The target is bacterial phosphopantetheine adenylyltransferase: MSRIVVYPGTFDPITLGHMDLIERGLRHFDKLIVAVAASPKKKPLFSLENRVALAKDVTEGMGNIEVIGFSNLLVDFAREHGAKAILRGLRVVSDFEYEFQLANMNRVLAPDLESLFLTPSEQFSFISSTFVREISFLKGDVSKMVHPKVEAALNKTFADLGR

The starting design was a 93-residue helical minibinder: GARAYLERSLARARELLRELERAGSPAEQERVLDALADLFIETFAFLRRRGERRELIEFVRVFVRALGRFHARNPDIDMAKLYNEIDFASDDD

Computed backbone of the complex, before any changes:
Amino acid sequence: MSRIVVYPGTFDPITLGHMDLIERGLRHFDKLIVAVAASPKKKPLFSLENRVALAKDVTEGMGNIEVIGFSNLLVDFAREHGAKAILRGLRVVSDFEYEFQLANMNRVLAPDLESLFLTPSEQFSFISSTFVREISFLKGDVSKMVHPKVEAALNKTFADLGR
Amino acid sequence: GARAYLERSLARARELLRELERAGSPAEQERVLDALADLFIETFAFLRRRGERRELIEFVRVFVRALGRFHARNPDIDMAKLYNEIDFASDDD
């Protein structure tokens, strides 16, 4: 049986930090599902459809990856796709403490799912989607933080909003 | 301060869970679940923005535990949206 992992997140937008973690995850699993959460209360900059499309575009050729949007319970989604683990990234030590509580929550909901944590490569540890959106909103250069297709989408989105 | 804010937020969460248990319709359940999600998001953001790590971690731990106990007693209430909002409140990777 192939070892399948779910990498869940908002991906608003997907960054080079996310792509680094995807690559690292694929070193340990046969298939990785990039699970894009609807997350409506976060009021994402990009629609769910666009976040899925961007993630598909930028992960093309990286390995055995599927990109799927979801709005149901994370542990149910993981089970539906045959995953035995949920992958989370840890950028800073302070993230671990509440990620630990979230992992405990998910273990109660689905005892046979593991939460696994990976840290990004040093060069990507400072990248966050919020930071990317803030810099892009201010017309700053995000070319070292996101794929060129994502940069183009950000530039178009903020130009269309008029800021 | 942060301790008082934490205690008020947890007290409000317990109040909302009591409302949810007594809710008489799916529409009322959805309203209360939405209020719980808003409360989590607001409290998390407030404590995180101010660097109140101890109170933030305690809030998450106690809130999540209370939800788990409630869900075990009320398995037919659809809490998926709330769990997802909690799971992704800190997502910024």
């Amino acid at each position: 049986m192939s070892r399948i992992v779910v990498y869940p997140g908002t991906f608003d937008p997907i960054t080079l930090g996310h792509m680094d973690l995807i690559e690292r995850g694929l070193r340990h699993f046969d298939k990785l599902i990039v699970a894009v959460a609807a997350s409506p209360k976060k009021k994402p900059l990009f629609s769910l459809e666009n976040r899925v499309a961007l993630a598909k575009d930028v992960t093309e050729g990286m390995g055995n990856i599927e990109v799927i949007g979801f709005s149901n319970l994370l542990v149910d989604f993981a089970r539906e796709h045959g995953a035995k683990a949920i992958l989370r990234g840890l950028r800073v030590v302070s993230d671990f403490e509440y990620e630990f509580q979230l992992a405990n929550m998910n273990r109660v909901l689905a005892p046979d799912l593991e939460s696994l944590f990976l840290t990004p490569s040093e060069q990507f540890s400072f990248i966050s989607s919020t930071f990317v959106r803030e810099i892009s909103f201010l017309k700053g250069d995000v070319s070292k933080m996101v794929h060129p297709k994502v940069e183009a989408a950000l530039n178009k989105t903020f130009a269309d909003l008029g800021r | 301060g942060a301790r008082a804010y934490l205690e008020r937020s947890l007290a409000r969460a317990r109040e909302l869970l009591r409302e949810l248990e007594r809710a008489g319709s799916p529409a009322e359940q959805e309203r209360v679940l939405d209020a719980l999600a808003d409360l989590f998001i607001e409290t998390f953001a407030f404590l995180r923005r101010r660097g109140e790590r101890r109170e933030l971690i305690e809030f998450v731990r106690v809130f999540v535990r209370a939800l788990g106990r409630f869900h075990a007693r009320n398995p037919d209430i659809d809490m998926a949206k709330l769990y997802n909002e909690i799971d992704f409140a800190s997502d910024d990777d």

The site included a helical face of the target, carrying E97, Y98, Q101, L102 and M105, and a pocket around target P8, G9, A37, F70 and R88. Binder helix 2 met target K41 and Y98, helix 3 lay along the face, and helix 4 and its acidic tail reached into the pocket. All structures and binding outcomes here are computer predictions, not measurements. Each design was made from the best one so far, called the parent.

A80I, in helix 4, was predicted to bind worse. Both alanine and isoleucine touched target L73, so the extra bulk found no new partner, while binder D87 lost its backbone hydrogen bond to target R88.

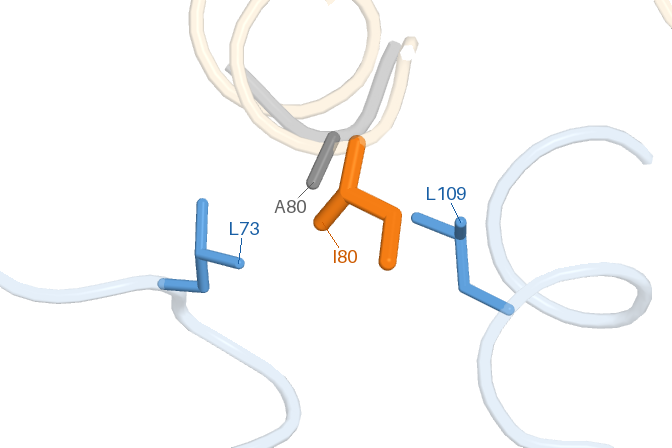
A80I beside target L73 and L109, with the old side chain gray, the new one orange and target residues blue. In every panel, a dashed line is a polar contact in that particular model; a bond that most other predictions lack is treated as absent in the text.

With Y83M+S90F, both in helix 4, computed binding went down. Methionine kept the tyrosine's contacts with target M105 and L109 but exchanged L73 for L102. Phenylalanine stayed against target Y98 and also reached L102, while binder R48 lost its bonds to target D95 and Y98. Either mutation could have been responsible.

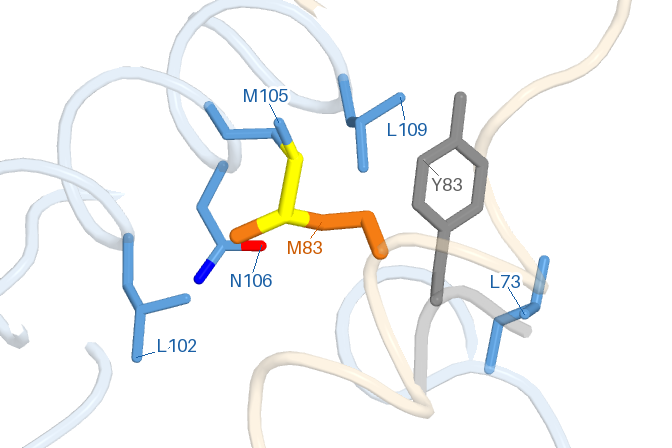
Y83M among target L73, L102, M105 and L109.

F44H, in helix 2, gave a better predicted binder and became the parent. Histidine preserved the ring contact with target Y98 and added a hydrogen bond to it. A polar ring probably suits a tyrosine, which offers both an aromatic surface and a hydroxyl. Binder R48 lost its bonds to target D95 and Y98 but also escaped the nearby positive charge of target R91.

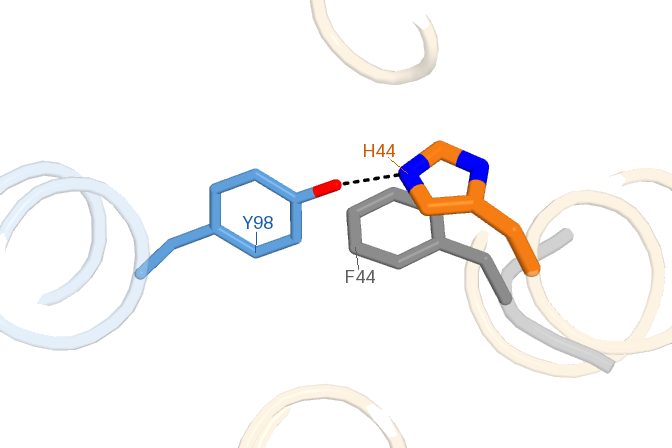
F44H next to target Y98.

E85D+D93P was computed to be strongly unfavorable. The shorter acid in helix 4 still lay against target K41. At the tail's end, proline lost a backbone hydrogen bond to target S128 and only grazed its surroundings. The binder shifted, and its H44 no longer hydrogen-bonded to target Y98. Proline's restricted backbone may have contributed, though it was not tested alone.

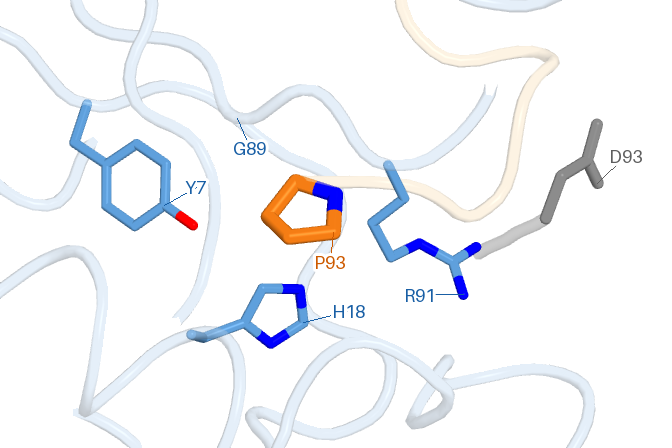
D93P near target Y7, H18, G89 and R91.

E85D+D87V, in helix 4, made a far poorer predicted binder. Binder D85 again stayed against target K41. Valine gave up the aspartate's hydrogen bonds to target R88 and N106 and its contact with M105, merely brushing R88 and L102. A short, branched side chain seems to have removed polar contacts without supplying packing, although E85D may share the blame.

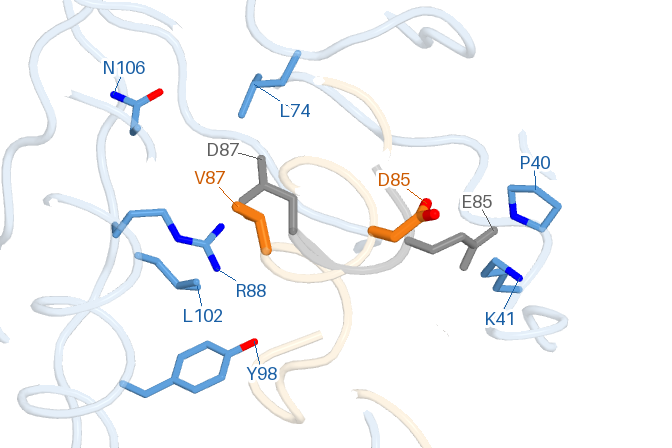
E85D+D87V with target K41, R88, L102 and N106.

Computed binding went up with R22A+D87M, and both mutations were carried forward. Binder position 22, in helix 1, had no persistent target contact before or after. Methionine lost the hydrogen bonds at position 87 but settled among target L74, R88, L102 and M105, while binder D91 traded a hydrogen bond to target T10 for a salt bridge with target R88. A long, flexible side chain filling this largely nonpolar patch is the likelier explanation, but it was not isolated.

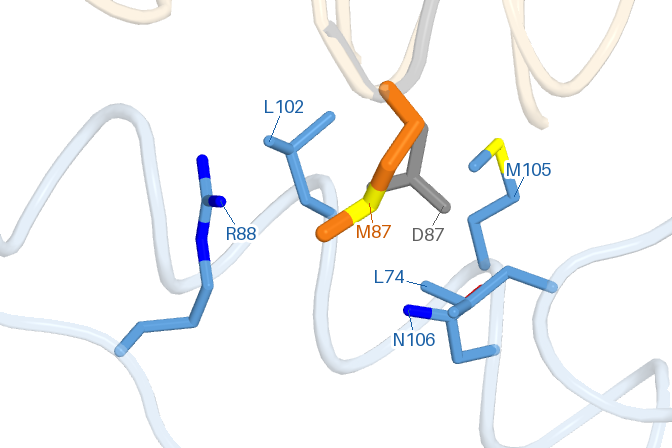
D87M among target L74, R88, L102 and M105.

S90A, in helix 4, was predicted to bind much worse. Alanine still touched target Y98 and even gained a backbone hydrogen bond to it. However, that tyrosine lost its hydrogen bond with binder H44 and its contact with binder L56, and the salt bridge from binder R53 to target E97 disappeared. The serine hydroxyl may support this arrangement, though its own contacts do not show how.

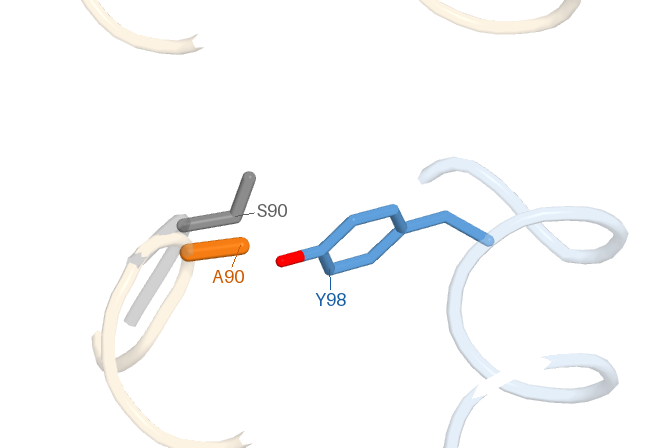
S90A beside target Y98.

M87L+S90A sent computed binding sharply down. Leucine, which branches where methionine extends, only skimmed the patch around target L74, L102 and M105. Alanine touched target Y98 and L102, and binder R53 again lost its salt bridge. Since S90A was very unfavorable alone, the cost of leucine remains uncertain.

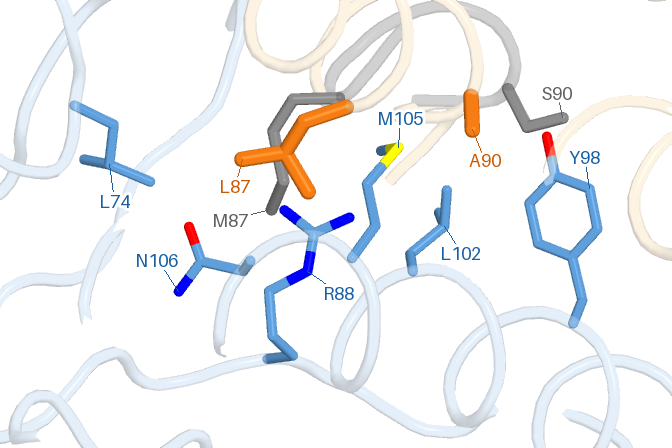
M87L+S90A with target L74, R88, Y98, L102 and M105.

D38Y+F88M was a poorer predicted binder. In helix 2, tyrosine replaced a salt bridge to target K41 with simple packing. In helix 4, methionine kept the contact with target A37 and the backbone hydrogen bond to K42, but lost the ring's contacts with target P8, G9 and F70. Both the missing charge and the emptier pocket plausibly mattered.

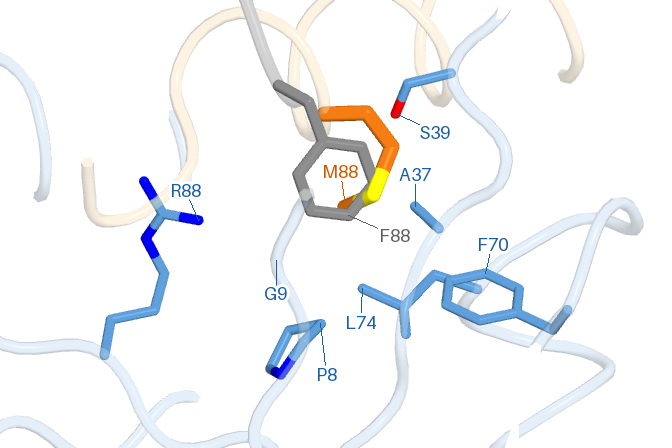
F88M among target P8, G9, A37 and F70.

The reversion H44F was computed to be unfavorable. Phenylalanine still rested against target Y98 but could not hydrogen-bond to it, and the tail's bonds around target T130 rearranged. Histidine was thus preferred in two different backgrounds, supporting a role for its polar ring.

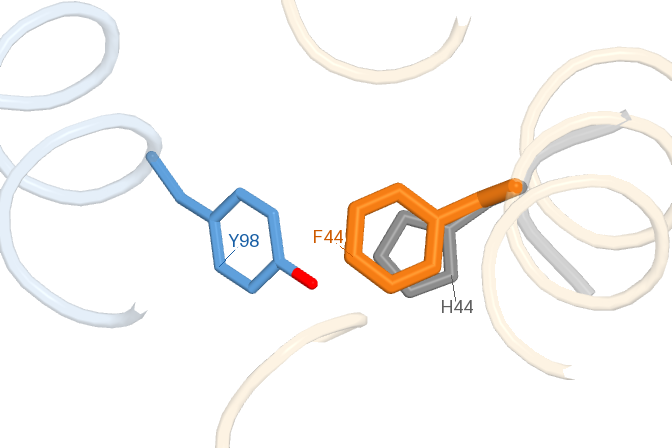
H44F next to target Y98.

D38Q+F88Y was predicted to bind far worse. Neutral glutamine lost the salt bridge and scarcely reached target K41. Tyrosine held on to target A37 and F70 but not P8 and G9, and binder helix 3 lost contacts with target E97 and Y98. The effects of the lost charge and the added hydroxyl could not be separated.

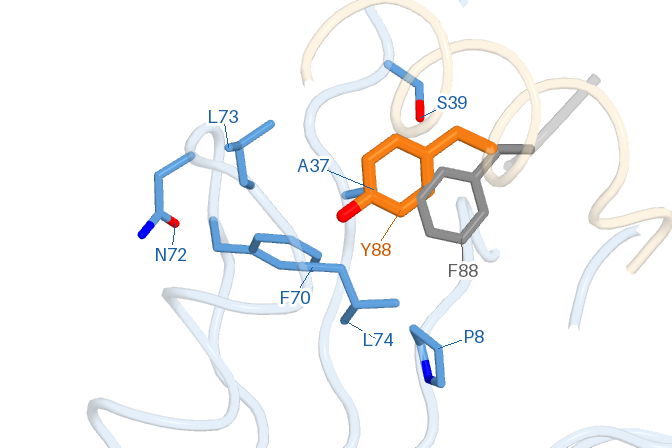
F88Y near target P8, A37, F70 and L74.

Computed binding also fell steeply with H44P+F88Y. Proline, which tends to disrupt helices, abandoned the histidine's contacts with target Y98, as did binder L56 and I57 their own. This time the new tyrosine kept all of the phenylalanine's pocket contacts. That points toward proline as a cause, without clearing F88Y.

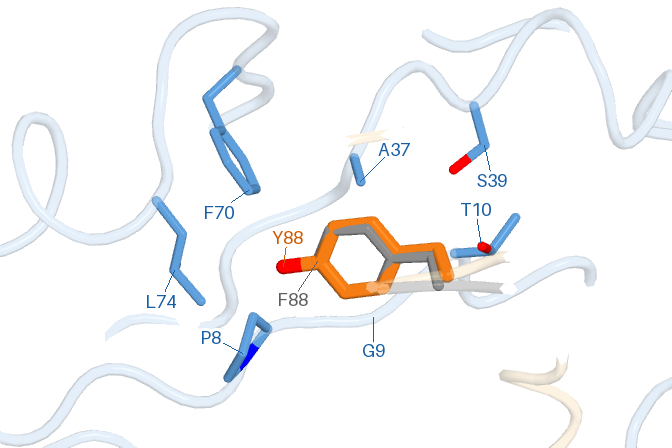
F88Y with target P8, G9, A37 and F70.

F40M+R53L gave a poorer predicted binder. Position 40, in helix 2, remained at the fringe of target Y98. In helix 3, leucine touched target S94 but could not replace the arginine's salt bridge to target E97, and binder H44 lost its hydrogen bond. These polar losses offer a reasonable, unproven explanation.

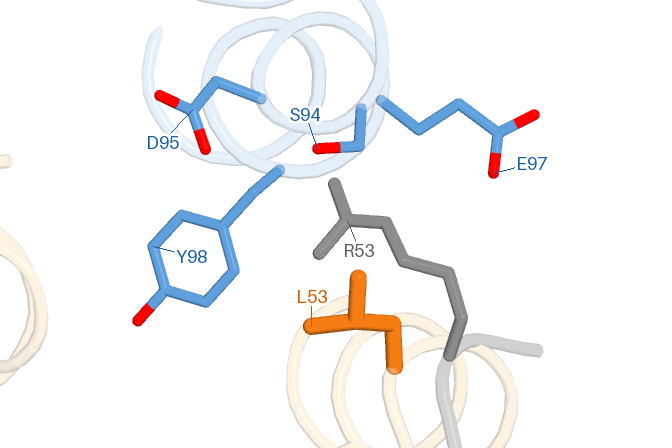
R53L near target S94, D95, E97 and Y98.

V64I+K81D was predicted to bind better and became the parent. In helix 3, isoleucine kept the valine's contact with target M105 and, being one carbon larger, also reached Q101. In helix 4, the lysine had no lasting target contact, and aspartate only brushed target S71. Fuller packing may explain the gain, but the charge reversal could also have contributed.

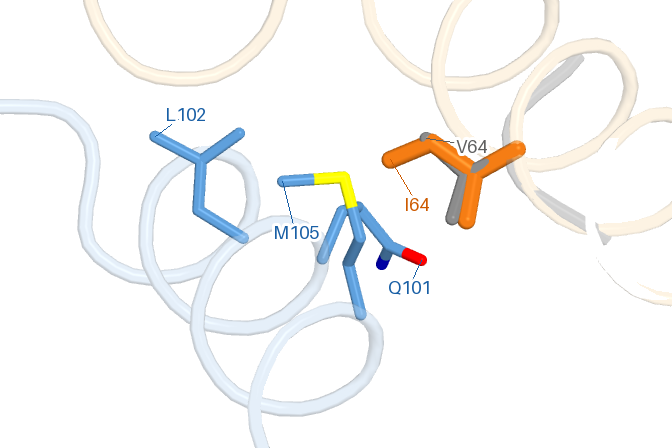
V64I beside target Q101, L102 and M105.

D91I, in the tail, was computed to be highly unfavorable. Isoleucine fitted against target P8, G9 and R88, but forfeited the salt bridge to R88 and the hydrogen bond to the backbone of target T10. Nonpolar contact apparently could not substitute for a carboxylate at this polar spot.

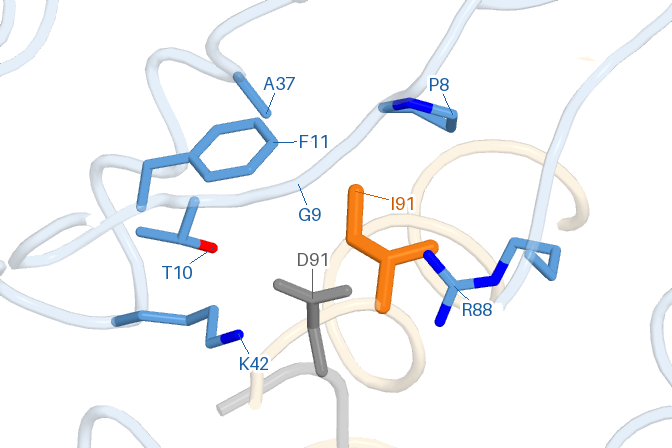
D91I among target P8, G9, T10 and R88.

I41L, in helix 2, left computed binding about the same, and the parent was retained. Both isomers lay against target K41, suggesting that this contact depends little on where the side chain branches.

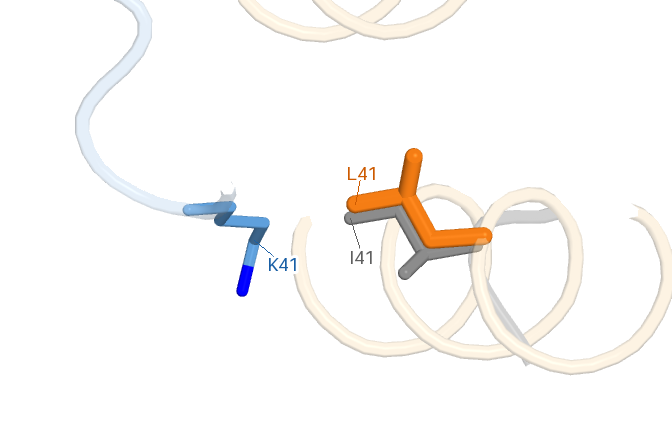
I41L beside target K41.

The best design overall carried R22A+F44H+V64I+K81D+D87M and was a far better predicted binder than the start, with a confidently modelled interface: GARAYLERSLARARELLRELEAAGSPAEQERVLDALADLFIETHAFLRRRGERRELIEFVRVFIRALGRFHARNPDIDMADLYNEIMFASDDD

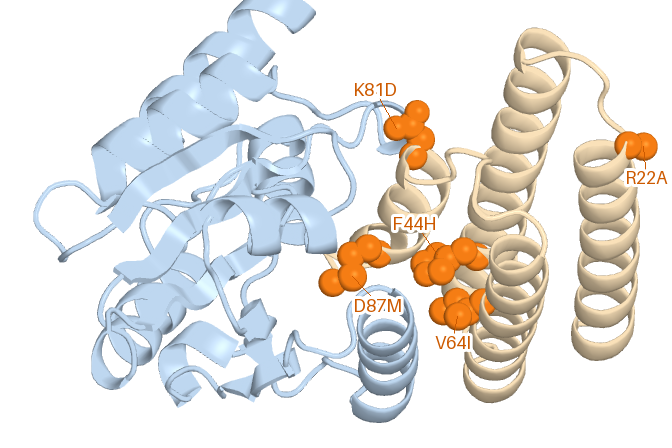
The whole final complex, with the target pale blue, the binder pale orange and side chains that differ from the start as orange spheres.

Against this target, the predictions favor a polar ring, histidine, at binder position 44 to meet target Y98, with serine retained at binder position 90. They favor nonpolar side chains with enough reach around target M105, namely binder M87 and I64, although each arrived with a second mutation. Phenylalanine remains the best-supported choice at binder position 88 for the pocket of target P8, G9, A37 and F70, while binder position 41 accepts isoleucine or leucine.

They also favor keeping the charge pairs: binder D91 with target R88 most directly, and, on evidence from paired mutations, binder D38 with target K41 and binder R53 with target E97. The binder mutations most clearly to avoid are S90A and D91I, followed by A80I and a return to F44. Proline at 44 or 93, valine or leucine at 87, methionine or tyrosine at 88, and aspartate at 85 appeared only in poorer predicted binders, but none was tested alone.